An antibody Fv against MJ0173, variant by variant

The starting design is an antibody Fv modelled against MJ0173, a putative transcriptional regulatory protein from Methanocaldococcus jannaschii, where it sits across helices and their adjoining loops. All the structures and changes in binding described here come from computation, not experiment.

Target: MVEDSFLTDTQIKVLKLRKKGLTQEEIAKMLGTSRANISMIEKRAKENIKKAYNTIKIYNRIMAPLSIEIEEGTDVLEIPDIVFKKADEEGIKVKYNTLELIELIKENASEFIEKRTVKKKFKIYILENGDLDVGGS

Starting design: VH: EVQLVQSGAEVKKPGSSVKVSCKASGYTFTNYSISWVRQAPGQGLEWMGEILPPRGNTYYAQKFQGRVTITADESTSTAYMELSSLRSEDTAVYYCARRPFFTGHLDYWGQGTLVTVSS VL: NFMLTQPHSVSESPGKTVTISCTRSSGSIGDGFVQWYQQRPGSAPTTVIYRYNKRPSGVPDRFSGSIDSSSNSASLTISGLKTEDEADYYCQSTDFFLSTSVFGGGTKLTVL

The two are predicted to dock like this:
């Protein structure tokens, strides 16, 4: 309500009712509309949430104090050393250990990697608070 | 001085659970991981799992998946390992050990906690 | 999921050199850094080698480590053996792609 956001009041209401465990059919009955309309409202709400999240991610990448370009041919096991060294030079305490960092790369850069070799360059952004973000160049 | 001090020895019945504590001092708790490693009498070391602060992520050996829960309390600098559905073969000394994020070896170990499971 | 296999025991005379092997059953030995731990009776283990071949501060340079991709193994070598080196030795590897850690079965070193 009083806060400016990309979610409409109806979208917020539908998301709240879904969190409480109501089906789309039950919500449609409560609001006097079709299940298909509730389904569309929920879909649009989820799309708006995804766009807002991506907007924040892009902004954080622009404002990140550090970014590291990981070149094609790099051994994935060397990436944590590169990240820790760069962060230490700039006085940033990275909030990931080697296991978490490799997991982050597997989850968010899989299209840039084949087994343990980087096949297409990508970037790792080091945020001021020690969080990491992984994205394409 | 880095120290990891574990809770005292316990005797448990089969089917019960045990929760071992590991209180850290002398360093910044959230800058290191804590692993749990056990050693049955006369046997070798067996990795059980690890918690990775400050994010709280946990990793478990497949053998213990579903029976082990590792947690941490940043406010008390204490890690916990809980093992459920105890069996006689779970009789062992249970160690906590600290792992630096960069070097990755277990550099400081607790004194060990003997857990005896007898029927 | 993988295993690390070590010989059950090795023995050698003071002043000589011993090598303890650690063979990985599946996947590559290079998929995770290898550590070596020394354990004396009644004590917690201590690190003698980490990341294949690095020594923590205070570990003598007569301790060394290596890997061999052709045999899919890591090795701990102790030269100039001393009676105080008599202990159990464990290799350990954390596979960063499987997100798991494994200890070898351990090797009892006897210095005769």
């Amino acid at each position: 309500m009083v806060e400016d956001s990309f979610l409409t009041d109806t979208q917020i209401k539908v998301l709240k009712l879904r969190k409480k465990g109501l089906t789309q059919e039950e919500i449609a009955k409560m609001l006097g509309t079709s299940r298909a309309n509730i389904s569309m409202i929920e879909k649009r709400a989820k799309e708006n949430i995804k766009k807002a999240y991506n907007t924040i991610k892009i902004y954080n990448r622009i404002m990140a104090p550090l970014s590291i370009e990981i070149e094609e041919g790099t051994d994935v096991l060397e990436i944590p050393d590169i990240v820790f060294k760069k962060a230490d030079e700039e006085g940033i305490k990275v909030k990931y250990n080697t296991l978490e960092l490799i997991e982050l790369i597997k989850e968010n850069a899989s299209e840039f990697i084949e087994k343990r070799t980087v096949k297409k360059k990508f970037k790792i952004y080091i945020l001021e608070n020690g969080d990491l973000d992984v994205g394409g160049s | 001085e880095v120290q990891l001090v574990q809770s005292g020895a316990e005797v448990k019945k089969p089917g019960s659970s045990v929760k071992v504590s590991c209180k850290a001092s002398g360093y910044t708790f959230t800058n290191y991981s804590i692993s749990w490693v056990r050693q049955a009498p006369g046997q070798g070391l067996e990795w059980m799992g690890e918690i990775l602060p400050p994010r709280g992520n946990t990793y478990y050996a497949q053998k213990f998946q579903g029976r082990v829960t590792i947690t941490a309390d940043e406010s008390t600098s204490t890690a916990y390992m809980e093992l459920s559905s105890l069996r006689s073969e779970d009789t062992a000394v249970y160690y906590c050990a600290r792992r630096p994020f960069f070097t990755g070896h277990l550099d400081y170990w607790g004194q060990g906690t003997l857990v005896t499971v007898s029927s | 999921n993988f295993m690390l296999t070590q010989p059950h025991s090795v023995s050698e005379s003071p002043g000589k050199t011993v090598t303890i092997s650690c063979t990985r059953s599946s996947g590559s030995i290079g998929d995770g850094f290898v550590q070596w731990y020394q354990q004396r009776p009644g004590s917690a283990p201590t690190t003698v080698i980490y990341r294949y071949n690095k020594r923590p501060s205070g570990v003598p340079d007569r301790f060394s480590g290596s890997i061999d991709s052709s045999s899919n193994s890591a090795s701990l070598t102790i030269s100039g053996l001393k009676t105080e080196d008599e202990a159990d030795y464990y290799c350990q590897s954390t596979d960063f792609f499987l997100s798991t850690s494994v200890f070898g079965g351990g090797t009892k070193l006897t210095v005769l």

Numbering is sequential along each chain. Binder residues are marked heavy or light, and unmarked residues belong to the target.

The heavy chain covers the loop around Y96 and N97 and the helical residues E100 and E103, while heavy F101 and heavy F102 rest against F84. Light F96 lies on a largely nonpolar patch made of L77, T98, L99 and I102. Salt bridges join heavy R55 to D131, light D31 to R116, and light R51 to D81.

The first variant combines heavy S33->N with heavy F102->K. The serine hydrogen-bonds to N97, and the phenylalanine lies against D81 and F84. Predicted affinity decreases relative to the start. No reliable pose emerges, so contacts cannot explain the loss.

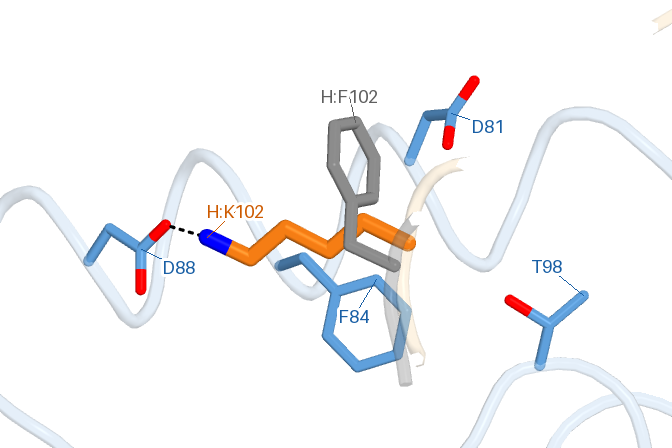
Heavy F102->K, with the old side chain in gray, the new one in orange, and target D81, F84, D88 and T98 in blue. These views use one predicted model apiece and draw its polar contacts as dashes; the discussion ignores those that don't recur across predictions.

Again from the start, heavy N57->K replaces a hydrogen-bond partner of E100, and heavy F102->E replaces the ring beside D81 and F84. Predicted affinity increases greatly, and this becomes the best design so far. Heavy K57 forms a salt bridge with E103. Heavy E102 still touches F84 and pairs with K93, although it sits near the like-charged D88. Heavy E50 also gains a hydrogen bond to N97. Better charge matching probably helps, but neither mutation can be credited alone.

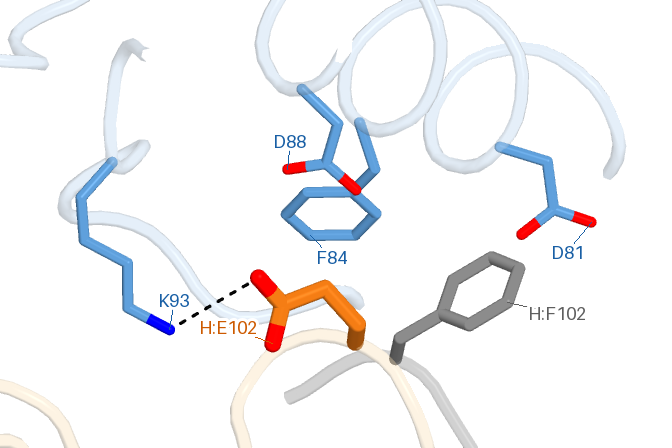
Heavy F102->E with target D81, F84, D88 and K93.

On that background come heavy R55->W, heavy F101->Y and light G30->M. The arginine pairs with E100 and D131, the phenylalanine contacts F84 and the K95 to N97 stretch, and the glycine backbone hydrogen-bonds to R116. The variant is far inferior by the score and is dropped. Its placement is uncertain, so lost charge pairing and added bulk are only possible causes.

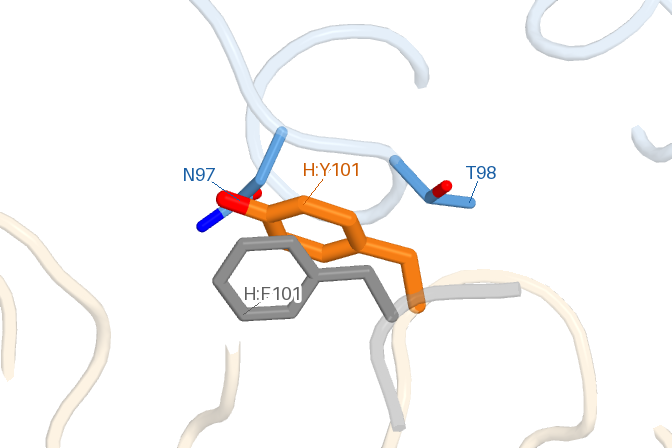
Heavy F101->Y near target N97 and T98, with the old binder laid onto the new pose.

The next variant makes heavy N31->D and heavy E102->H. The asparagine touches K93 and hydrogen-bonds to K95, while the glutamate pairs with K93 close to D88. Predicted affinity is essentially unchanged, and neither mutation is kept. Heavy D31 takes over the salt bridge to K93, and heavy H102 stays on F84 and hydrogen-bonds to D81. This looks like an even exchange of polar contacts.

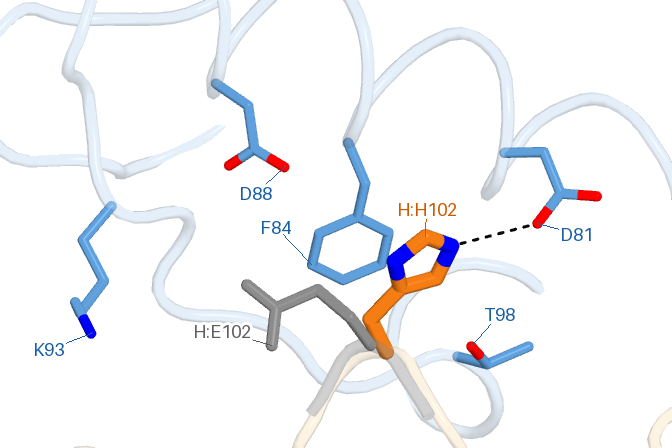
Heavy E102->H with target D81, F84, D88, K93 and T98.

Heavy E50->F replaces a hydrogen-bond partner of N97, and the accompanying light F33->L alters a residue with no persistent target contact. Predicted affinity decreases sharply, so the best design so far stands. The model offers no dependable pose. Phenylalanine cannot supply the glutamate's hydrogen bond, but either mutation might also disturb the shape of the binding loops.

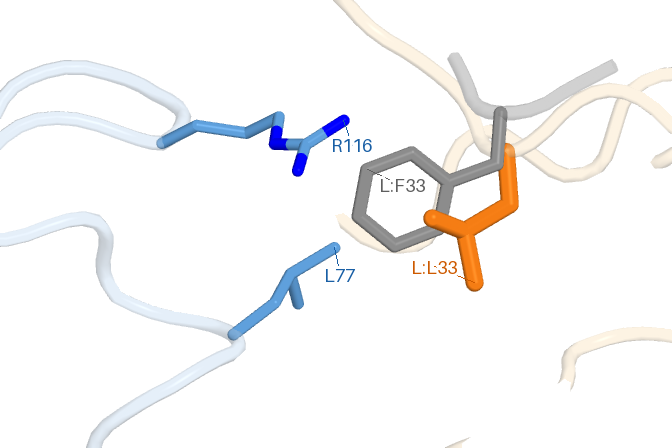
Light F33->L with target L77 and R116, the old binder overlaid on the new pose.

Heavy R55->L is then paired with light F96->M. Besides its salt bridges, the arginine hydrogen-bonds to the K95 backbone, and the phenylalanine covers L77, T98, L99 and I102. By the score this variant is far inferior, and it is set aside. The binder sits differently: heavy L55 lies against E100 and E103, while light M96 touches L77 and I102 and bonds through its backbone to K106. A leucine cannot balance acidic neighbors, which may contribute, along with the reduced cover of the nonpolar patch.

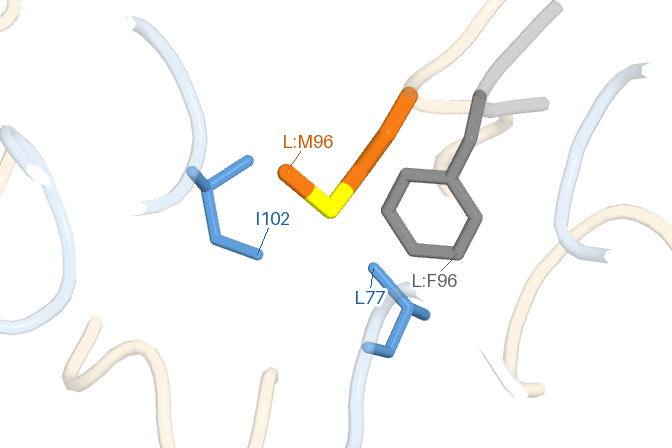
Light F96->M with target L77 and I102, the old binder superposed on the new pose.

Another variant carries heavy L52->Q, heavy E102->D and light F97->N. The leucine rests on N97 and E100, the glutamate reaches K93, and the phenylalanine contacts V76, L77 and R116. A large decrease in predicted affinity rules the set out. Without a trustworthy pose, the shorter acid and the lost nonpolar surface remain guesses at the cause.

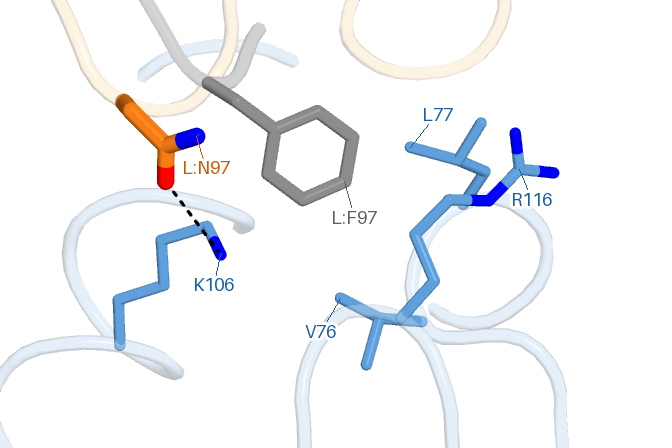
Light F97->N with target V76, L77, K106 and R116.

Heavy N31->E, heavy R55->Y and light S99->V come together. The asparagine meets K93 and K95, the arginine pairs with E100 and D131, and the serine only grazes L99 and K106. Predicted affinity decreases greatly, and nothing is retained. The pose is unresolved. Every variant that replaces heavy R55 fares much worse, which suggests that the arginine matters, although it is never changed alone.

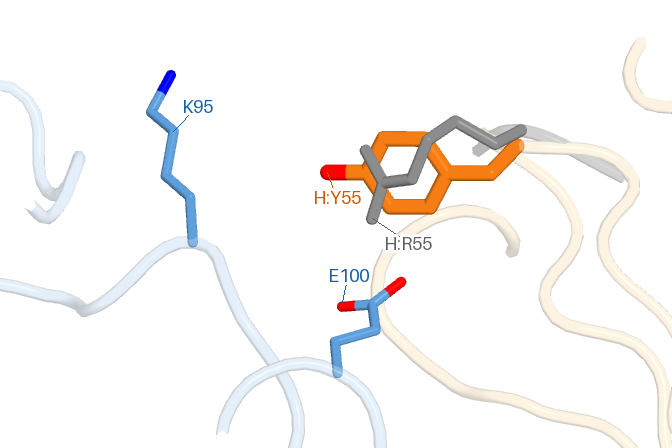
Heavy R55->Y with target K95 and E100, the old binder laid over the new pose.

Next are heavy S33->Q, heavy Y59->M and light G30->Y. In the best design so far, the serine brushes N97, the tyrosine touches L99 and hydrogen-bonds to E103, and the glycine backbone bonds to R116. The result is far inferior by the score and is discarded. No pose is firm enough to interpret, though larger side chains at two small positions could plausibly cause crowding.

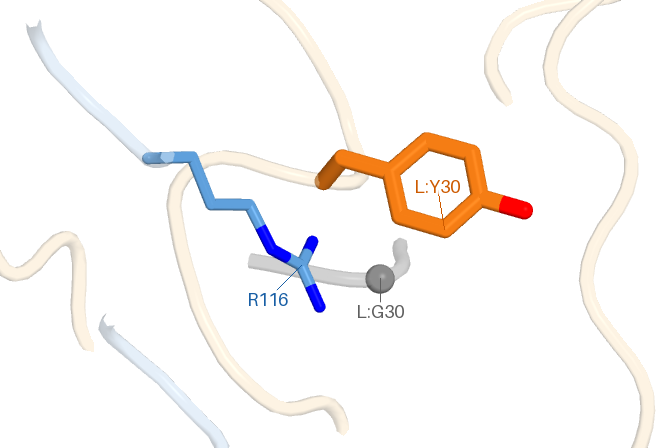
Light G30->Y with target R116.

Light F97->I, made alone, changes the ring that lies against V76, L77 and R116. Predicted affinity decreases, so the phenylalanine stays. Light I97 preserves the backbone hydrogen bond to K106 but loses the side-chain packing, and heavy R55 no longer rests against K95. Hydrophobicity alone seems insufficient here, probably because the shorter, branched side chain lacks the ring's reach.

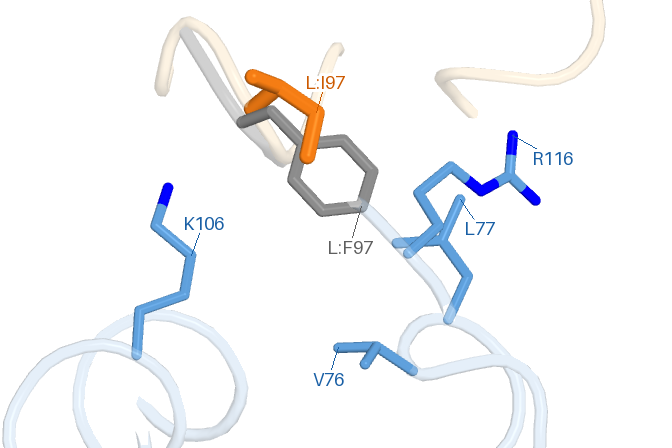
Light F97->I with target V76, L77, K106 and R116.

Light R51->Q puts a neutral amide in place of the arginine paired with D81. Predicted affinity stays about level, and the mutation is not adopted. The glutamine makes no lasting contact with the target, and heavy R55 again loses its packing against K95. The salt bridge apparently adds little, perhaps because its attraction is offset by the cost of taking both charges out of water.

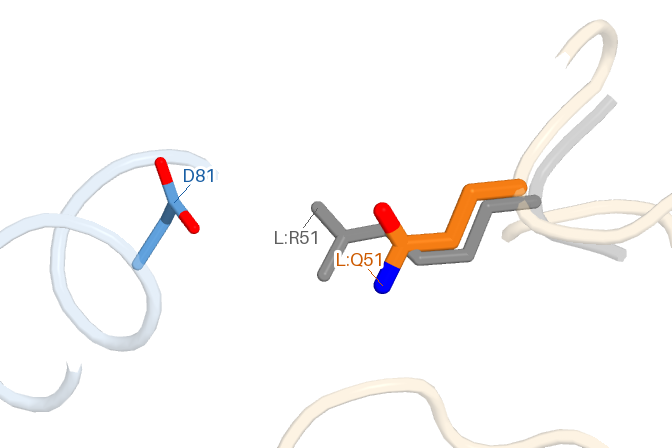
Light R51->Q with target D81.

The following variant combines heavy N31->D, light K54->E and light S99->K. The asparagine contacts K93 and K95, the lysine has no regular target partner, and the serine skims L99 and K106. The score shows no real difference, leaving the best design so far in place. Heavy D31 pairs with K95 and light K99 with E103, while light E54 stays unengaged. Light F97 loses its backbone bond to K106, so gains and losses may cancel.

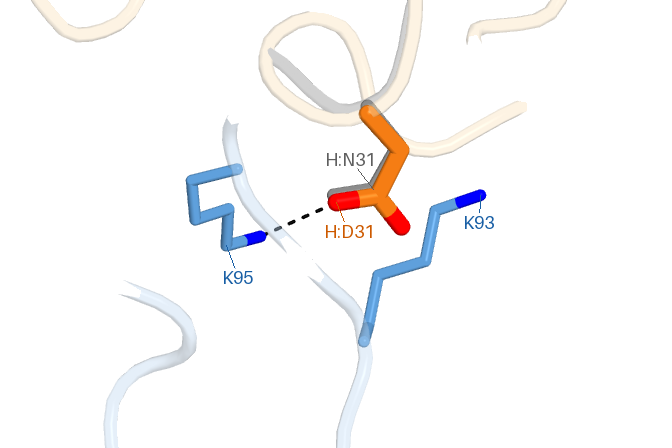
Heavy N31->D with target K93 and K95.

Heavy L52->N changes only the leucine lying against N97 and E100. Predicted affinity increases, and the mutation is carried forward. Heavy N52 hydrogen-bonds to E100 and the K95 backbone, and heavy F101 gains a backbone-to-backbone bond with T98. Heavy R55 gives up its own bond to K95 and its salt bridge to D131. A compact amide likely suits these polar surroundings better than a hydrocarbon does. The earlier glutamine may have been too long, or its companion mutations may have been responsible.

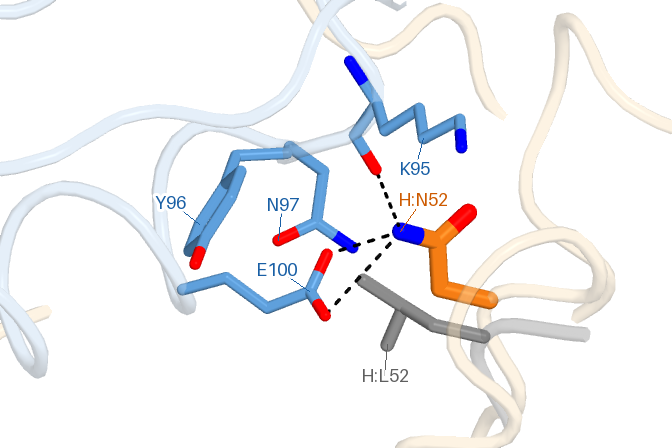
Heavy L52->N with target K95, Y96, N97 and E100.

To this design are added heavy N31->D, heavy R99->Q and light F96->L. The asparagine touches K93, the arginine has no stable target contact, and the phenylalanine covers the nonpolar patch. The variant is slightly superior by the score, and all three are kept. Heavy D31 still touches K93, heavy Q99 just reaches N97, and light L96 meets the same residues as the ring did. These contacts do not explain the small gain.

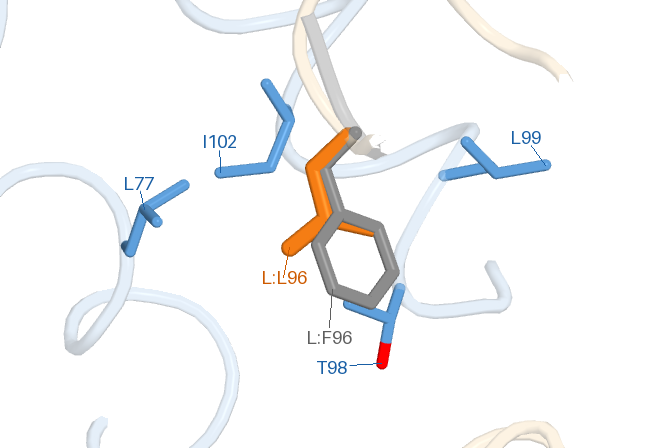
Light F96->L with target L77, T98, L99 and I102.

This last variant is the best overall, with a confidently modelled interface and a predicted affinity far above that of the start. It carries heavy N31->D, heavy L52->N, heavy N57->K, heavy R99->Q, heavy F102->E and light F96->L.

Final design: VH: EVQLVQSGAEVKKPGSSVKVSCKASGYTFTDYSISWVRQAPGQGLEWMGEINPPRGKTYYAQKFQGRVTITADESTSTAYMELSSLRSEDTAVYYCARQPFETGHLDYWGQGTLVTVSS VL: NFMLTQPHSVSESPGKTVTISCTRSSGSIGDGFVQWYQQRPGSAPTTVIYRYNKRPSGVPDRFSGSIDSSSNSASLTISGLKTEDEADYYCQSTDLFLSTSVFGGGTKLTVL

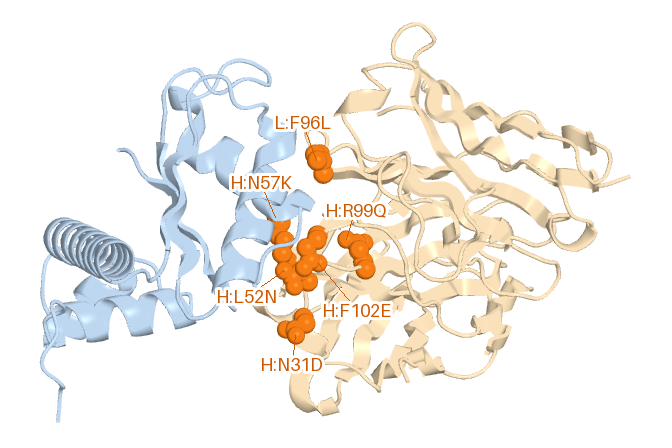
The final complex, with the target in pale blue, the binder in pale orange, and side chains that differ from the start as orange spheres.

The predictions favor a binder that meets the target's K93 to E103 stretch with matching polar groups. Asparagine at heavy 52 has the clearest support, while heavy R55 and heavy K57 supply positive charge opposite E100 and E103. Heavy S33 and heavy E50 hydrogen-bond to N97, heavy Y59 bonds to E103, and the ring of heavy F101 spans F84 and the loop. Heavy 102 does well with glutamate facing K93, and histidine is comparable when heavy D31 accompanies it.

On the light chain, the predictions favor nonpolar cover around L77, with phenylalanine at light 97 and leucine or phenylalanine at light 96. They argue against trading the light 97 ring for isoleucine and, less certainly because those mutations came in groups, against removing heavy R55 or enlarging heavy S33 and light G30. A salt bridge need not improve predicted affinity, and the one from light R51 to D81 appears dispensable.